Tuning a minibinder against an archaeal universal stress protein

The starting design is an 84-residue minibinder that lays its first helix and an extended strand against an archaeal protein of the universal stress protein UspA family. Every structure and binding outcome here is a computer prediction, with nothing measured in the lab.

Target: MDKLFKKILVATDGSSCSRKAVHYAVSLAKLAGAELMAVYVVDVKTGCGLEQCITLTTPKKEALMKLYERGESAVKYVEDAATKEGVSVDKRVVEGHPAGEIIRLAREESADLIVMGTLGLTGIQRYLLGSTADKVMRHSRVPVLTVRK

Starting design: MILKLLIIIGIILLVRKFDKGAEGEFEEFPLPVQPEAPVDIRASKKTFEKLKRRYPKLYEVKNMDDISDEEFEKIIERLFKEAQ

The two are predicted to dock like this:
Amino acid sequence: MDKLFKKILVATDGSSCSRKAVHYAVSLAKLAGAELMAVYVVDVKTGCGLEQCITLTTPKKEALMKLYERGESAVKYVEDAATKEGVSVDKRVVEGHPAGEIIRLAREESADLIVMGTLGLTGIQRYLLGSTADKVMRHSRVPVLTVRK
Amino acid sequence: MILKLLIIIGIILLVRKFDKGAEGEFEEFPLPVQPEAPVDIRASKKTFEKLKRRYPKLYEVKNMDDISDEEFEKIIERLFKEAQ
Repeated sequence: MDKLFKKILVATDGSSCSRKAVHYAVSLAKLAGAELMAVYVVDVKTGCGLEQCITLTTPKKEALMKLYERGESAVKYVEDAATKEGVSVDKRVVEGHPAGEIIRLAREESADLIVMGTLGLTGIQRYLLGSTADKVMRHSRVPVLTVRK
Repeated sequence: MILKLLIIIGIILLVRKFDKGAEGEFEEFPLPVQPEAPVDIRASKKTFEKLKRRYPKLYEVKNMDDISDEEFEKIIERLFKEAQ
């Protein structure tokens, strides 16, 4: 069966909004014959302060470890959802600036589509676009779907 | 549900084709079919206006249930043919 897309990148932060985006991405991948790449970006600046996390403090190392644990759980959710539908998943937990890493991975891995939620962990207004989603929408070179709650 | 998802795929393919090489501002536009949750697509304004002109039934109906499965299938066939 011919593939309509080769690879769909779904960006997730583990929030309920991103989980709706995950289910859209899985459904689209199944119908398009695509594989998924599930991406969580560990944002060291936001999670634990820039240089202090990098350089040595034990409480900052614990915070970084919790961000990685959150990332692993988030991409595991995508894998579990996709496995139910027979969709292949490549899981990625990477460090960096979220929008920048999402755009970079989409380009480097030749993704045909980016799927993501419009709001992060605290979205409460229907027309607000989270800063990551806004930057991806403005700067991506491939199509982007944003899923609202 | 499946027919609406196929329309979404066709629209994504057309946006990719129509925006190839585009350098203008990209905006968020609603997809004309929204099976479970509101979904927007990144496209240039020129591409969005072209989609509205070429596929007016998708953008003009108030209730997608008013479009028969047979009509959905014809729209899907046209989308995928134009995307080639």

The binder's first helix meets a hydrophobic patch that includes the target's Phe5, Leu31 and Leu145. Its second strand, from Val39 to Arg42, forms backbone hydrogen bonds with the target's Val144 and Thr146. Each variant is compared with the baseline, the best design so far.

1. Problem: Imagine the starting design with E28L, E36D and F72L. How would its affinity compare? Solution: Predicted affinity is higher, and this becomes the baseline. In the binder's first strand, Leu28 gives up glutamate's hydrogen bond to the target's Thr146 but nestles against Leu129, Met137 and Thr146. Neither Asp36 nor Leu72 holds a steady contact, so hydrophobic fit at 28 is the likeliest explanation, though untested alone.

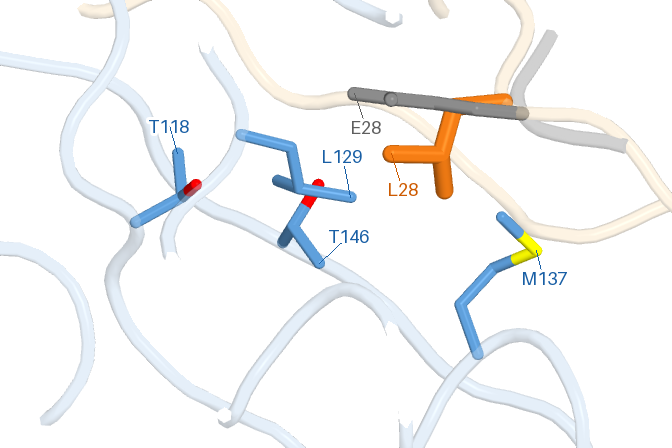
E28L beside the target's Leu129, Met137 and Thr146, with the old side chain gray, the new one orange and target residues blue. Throughout, dashed lines are the polar contacts of just the one model drawn; the description keeps to bonds found in a majority of the models.

2. Problem: Tighter or looser binding after L5I and I12Y? Solution: Much looser, the prediction says. In the first helix, Ile5 reaches more target residues than leucine does, while Tyr12 loses the target's Leu145 and hydrogen-bonds to the Asp112 backbone. The ring may be too bulky here, and extra contacts do not guarantee a better fit.

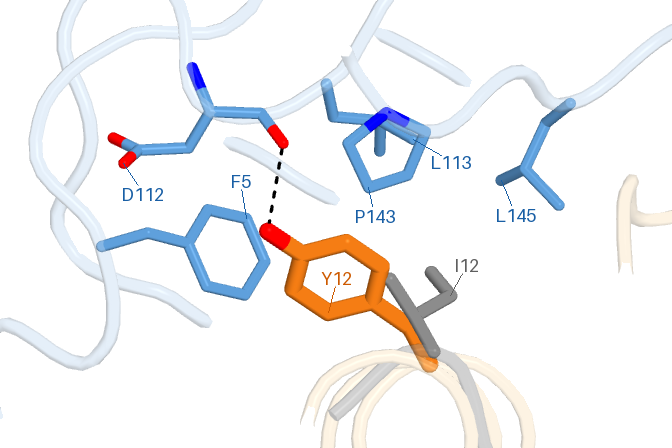
I12Y with the target's Phe5, Asp112, Leu113, Pro143 and Leu145.

3. Problem: Is the variant with L5V, L13R and V39F a stronger or weaker binder? Solution: It is predicted to be far weaker. Val5 stays against the target's Leu31, Arg13 brings charge beside its hydrophobic Leu4 and Phe5, and Phe39 keeps valine's partners. The binder's Ile12 loses the target's Pro143 and Leu145, suggesting a less well seated helix.

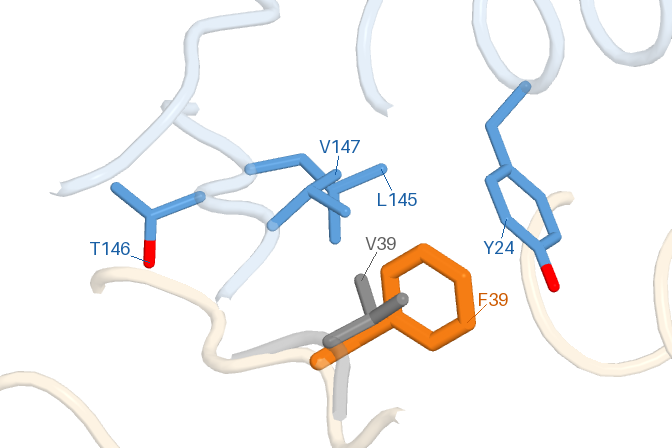
V39F with the target's Tyr24, Leu145 and Val147.

4. Problem: Do L5S and I12W cost us any binding? Solution: Yes, the predicted loss is large, and the binder cannot be placed reliably. A small polar serine and a bulky tryptophan plausibly both mismatch the hydrophobic patch, but there are no dependable contacts to check.

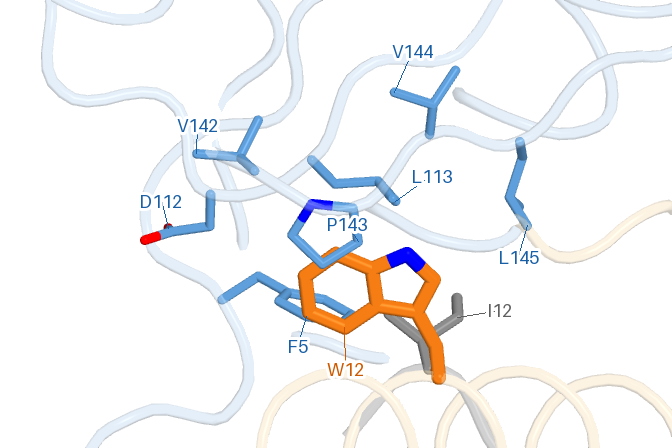
I12W laid onto the baseline pose, near the target's Phe5, Leu113 and Pro143.

5. Problem: Suppose the baseline carries F26R, E27K and L28V. What happens to affinity? Solution: Computed affinity falls sharply. Arg26 and Lys27 lose their predecessors' faint contact with the target's Met137, while Val28 keeps Met137 but loses Leu129 and Thr146. Valine may be too short, although the added positive charge could also matter.

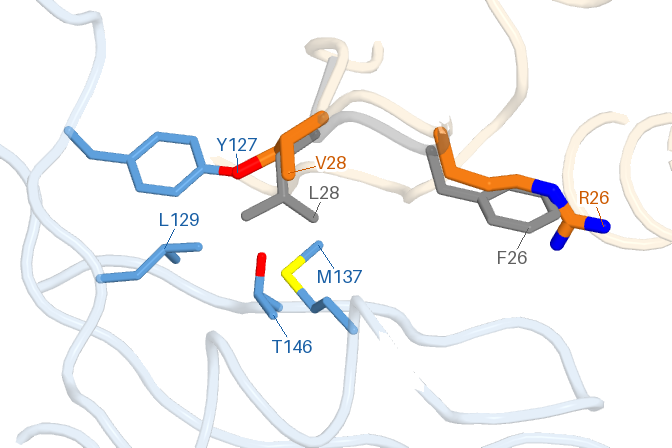
L28V and F26R near the target's Leu129, Met137 and Thr146.

6. Problem: Do L5M, E25K and L28I tighten or loosen binding? Solution: They loosen it in the model. Met5 adds the target's Tyr24 and Leu28 to its contacts, and Lys25 has no steady partner. The binder's Ile28 loses the target's Thr146, hinting that shape matters as well as hydrophobicity.

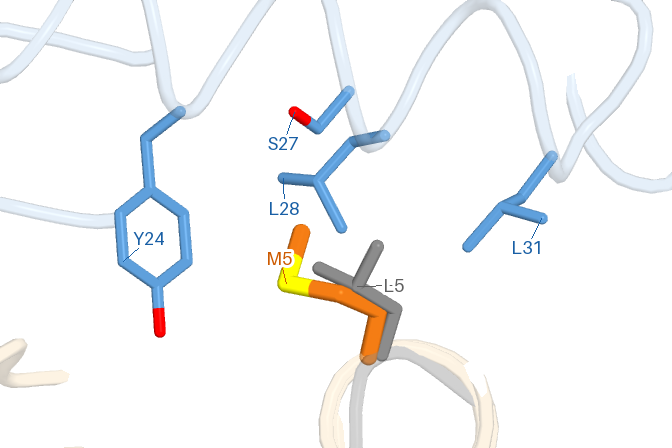
L5M with the target's Tyr24, Ser27, Leu28 and Leu31.

7. Problem: Which better describes the L28R and D40T variant, stronger or weaker? Solution: A weaker binder is predicted. Arg28 sits near the target's Arg138, where like charges probably repel. Thr40 lacks aspartate's salt bridge to the target's Arg148, and as the pose shifts its backbone pairs with Val144 instead of Thr146.

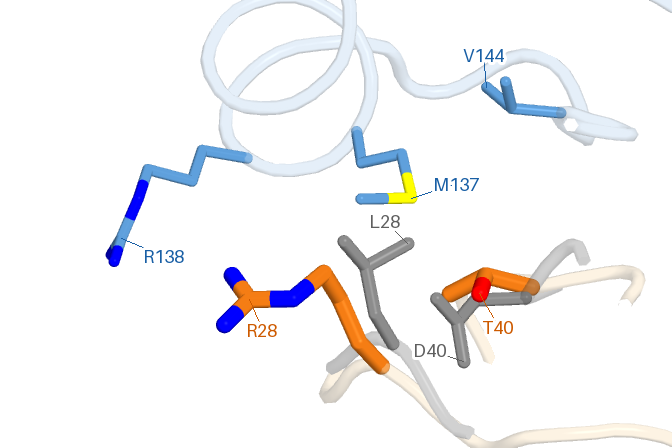
L28R and D40T near the target's Met137, Arg138 and Val144, with the old binder laid onto the new pose.

8. Problem: Is there a price for L5A and V39F? Solution: Yes, predicted binding drops steeply. Ala5 only grazes the target's Leu31. Phe39 again keeps valine's partners, while the binder's Ile12 and Ile41 lose the target's Leu145. Both Phe39 variants fare badly, perhaps through crowding, but both also shrink position 5.

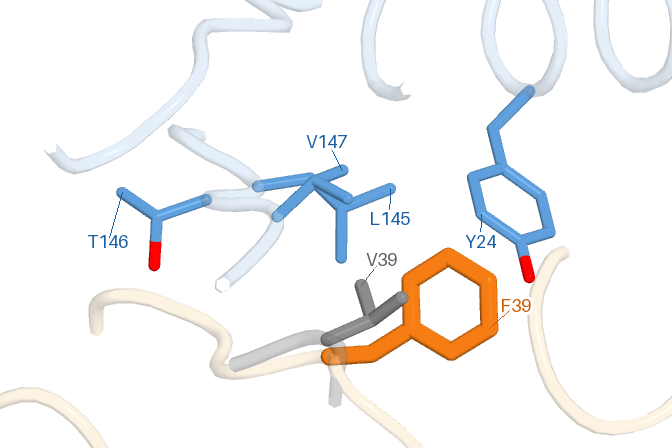
V39F beside the target's Tyr24, Leu145, Thr146 and Val147.

9. Problem: Picture the baseline with G10A and Q34S. How does affinity compare? Solution: It is predicted to rise, and both swaps join the baseline. Ala10 makes no steady contact, and Ser34, in a loop, just brushes the target's Tyr24. The binder's Leu5 and Ile8 now reach that tyrosine too. Alanine favors helices more than glycine does, so it may steady the first helix.

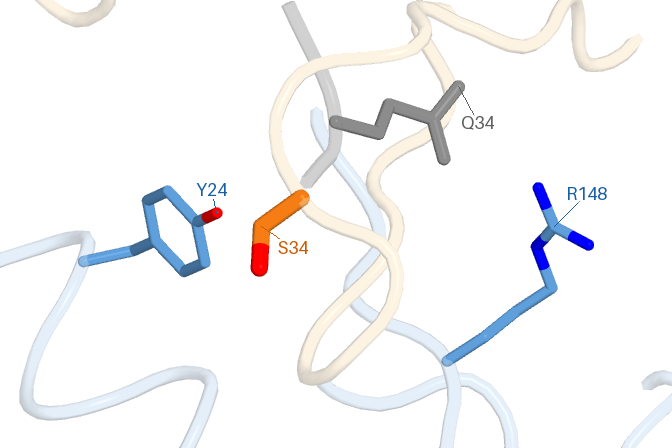
Q34S near the target's Tyr24 and Arg148.

10. Problem: Tighter or looser after F26I and L28E? Solution: Far looser, by prediction. Ile26, like phenylalanine, only skims the target's Met137. Glu28 regains its hydrogen bond to the target's Thr146 but loses Leu129. This echoes the first variant, suggesting that hydrophobic contact is worth more here than that bond.

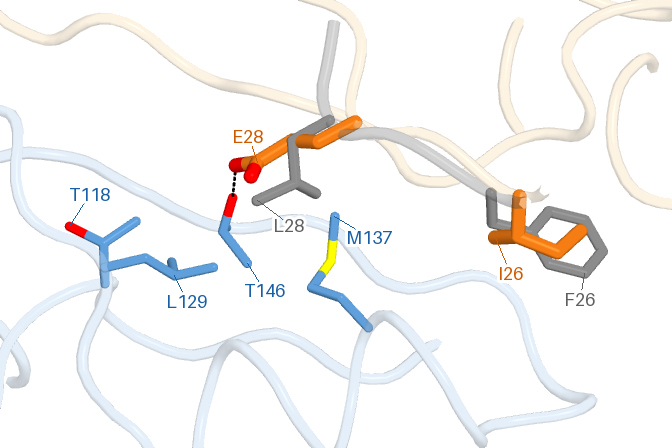
L28E and F26I near the target's Leu129, Met137 and Thr146.

11. Problem: Do R54K and M64F make a stronger binder or a weaker one? Solution: Neither; predicted binding is about the same, and the baseline stands. Position 54, in the second helix, and position 64, in a loop, have no steady target contact before or after.

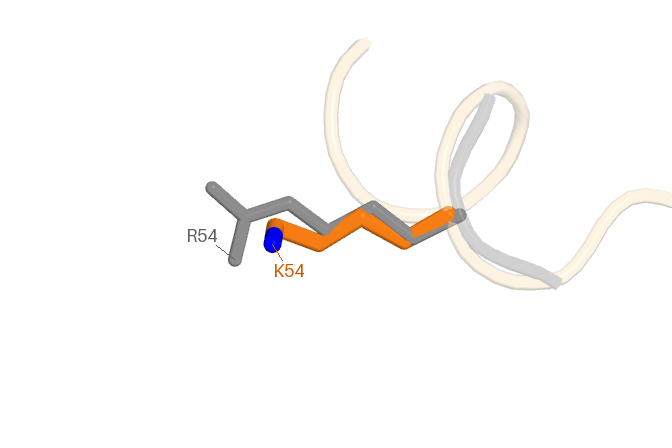
R54K, with no target residue close enough to draw.

12. Problem: Do R42W and F80M cost us anything? Solution: Yes, modelled binding declines. Arg42 hydrogen-bonds to the target's backbone at Met137, Ser140 and Val142. Trp42 keeps the strand pairing but, of those bonds, only the one to Met137, probably because its ring offers fewer donors. Met80 also has less contact with the target's Leu4 than phenylalanine does.

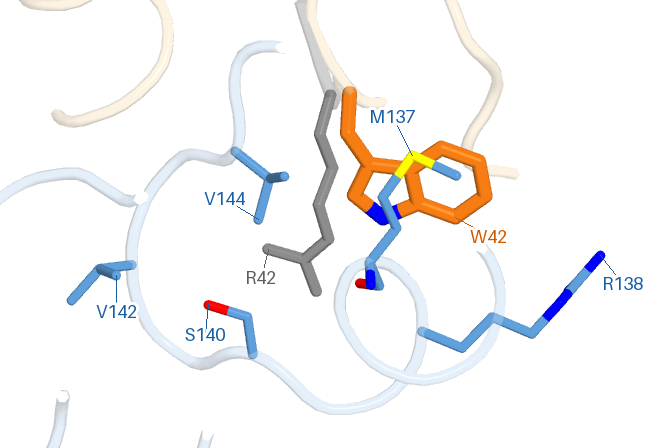
R42W with the target's Met137, Arg138, Ser140, Val142 and Val144.

13. Problem: Imagine adding V39I and D40V. Where does affinity go? Solution: Far lower, according to the prediction. Ile39 touches the same target residues as valine, Tyr24 and Leu145. Val40 keeps its backbone pairing and meets the target's Met137, but cannot form the salt bridge to Arg148. That lost bridge is a plausible cause, since the Thr40 variant also lacks it.

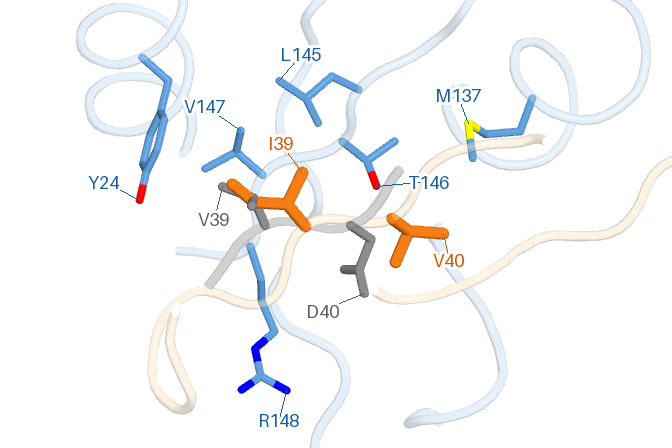
D40V and V39I near the target's Tyr24, Met137, Leu145 and Arg148.

14. Problem: Is binding tighter or looser with I2W and V39Q? Solution: Predicted binding is looser. Trp2 makes only glancing contact with the target's Leu31, which isoleucine rests against. Gln39 gains a hydrogen bond to the target's Tyr24, but that may not repay placing a polar group beside Leu145 and Val147.

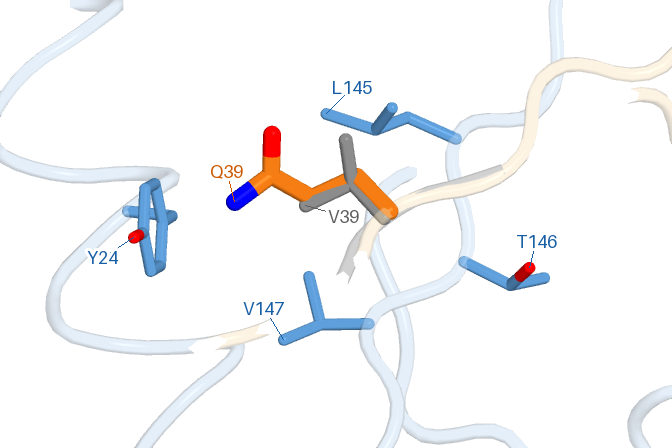
V39Q with the target's Tyr24, Leu145 and Val147.

15. Problem: Stronger or weaker with L5R and V39D? Solution: Much weaker in the prediction, with no trustworthy placement of the binder. Both swaps put charge where the baseline meets largely hydrophobic target surface, which probably makes shedding water too costly.

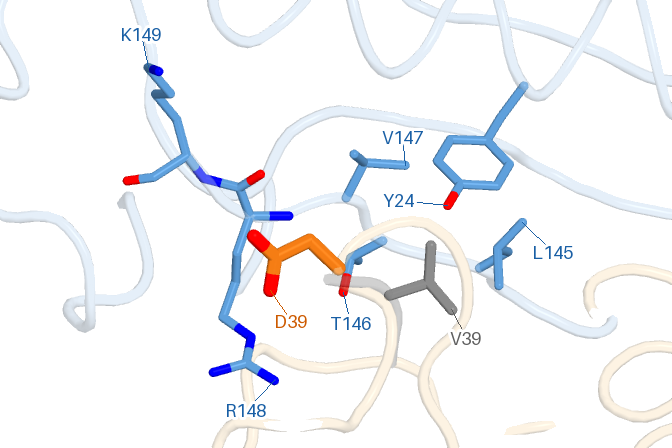
V39D laid onto the baseline pose, near the target's Tyr24, Leu145 and Val147.

16. Problem: Do K20P and P32I cost any binding? Solution: No, predicted binding improves, and both are kept. Pro20 has no steady contact, and Ile32 only brushes the target's Arg148. Elsewhere, the binder's Ala22 meets the target's His139, and its Gly24 backbone hydrogen-bonds to Arg138. Moving a proline from one loop to another may reshape this stretch toward the target.

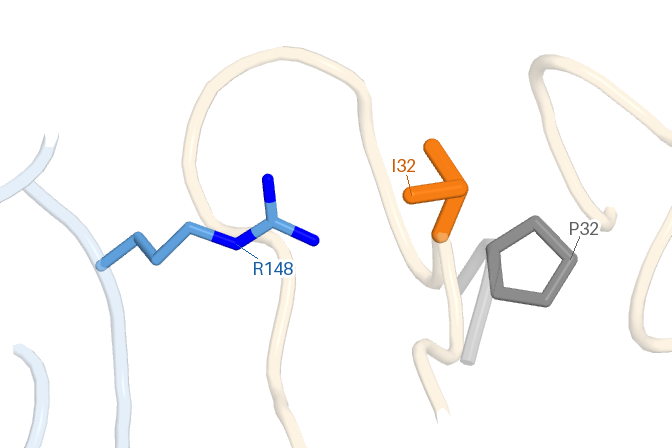
P32I near the target's Arg148.

The best design carries G10A, K20P, E28L, P32I, Q34S, E36D and F72L. It has a confidently modelled interface and is predicted to bind far better than the start.

Final design: MILKLLIIIAIILLVRKFDPGAEGEFELFPLIVSPDAPVDIRASKKTFEKLKRRYPKLYEVKNMDDISDEELEKIIERLFKEAQ

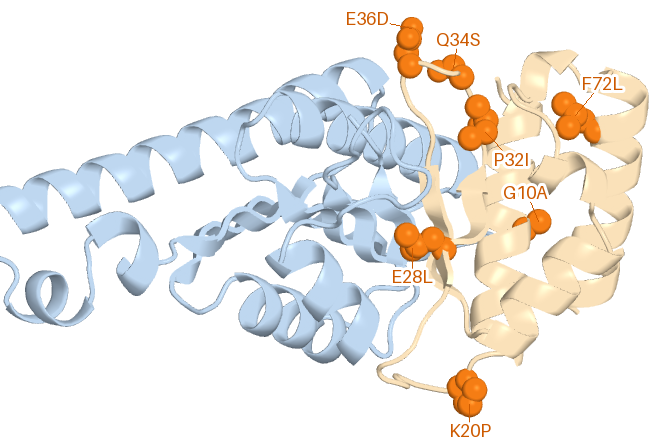
The final complex, with the target pale blue, the binder pale orange and side chains that differ from the start as orange spheres.

So what does this target want? Swaps always come in groups, so preferences at single positions are inferences. The predictions favor a helix of medium-sized aliphatic side chains, including Leu5, Ile8, Ile9 and Ile12, across the target's Phe5, Tyr24, Leu28, Leu31 and Leu113. Along the binder's pairing strand, they favor a compact hydrophobic Val39, an acidic Asp40 facing the target's Arg148, and Arg42 donating hydrogen bonds to the target's backbone. They also favor leucine at binder position 28, beside the target's Met137, and a loop that reaches its Arg138 and His139.

The predictions argue against charge at binder positions 5, 28 and 39, large rings at 12, 39 and 42, shrinking Leu5, and giving up the Asp40 salt bridge.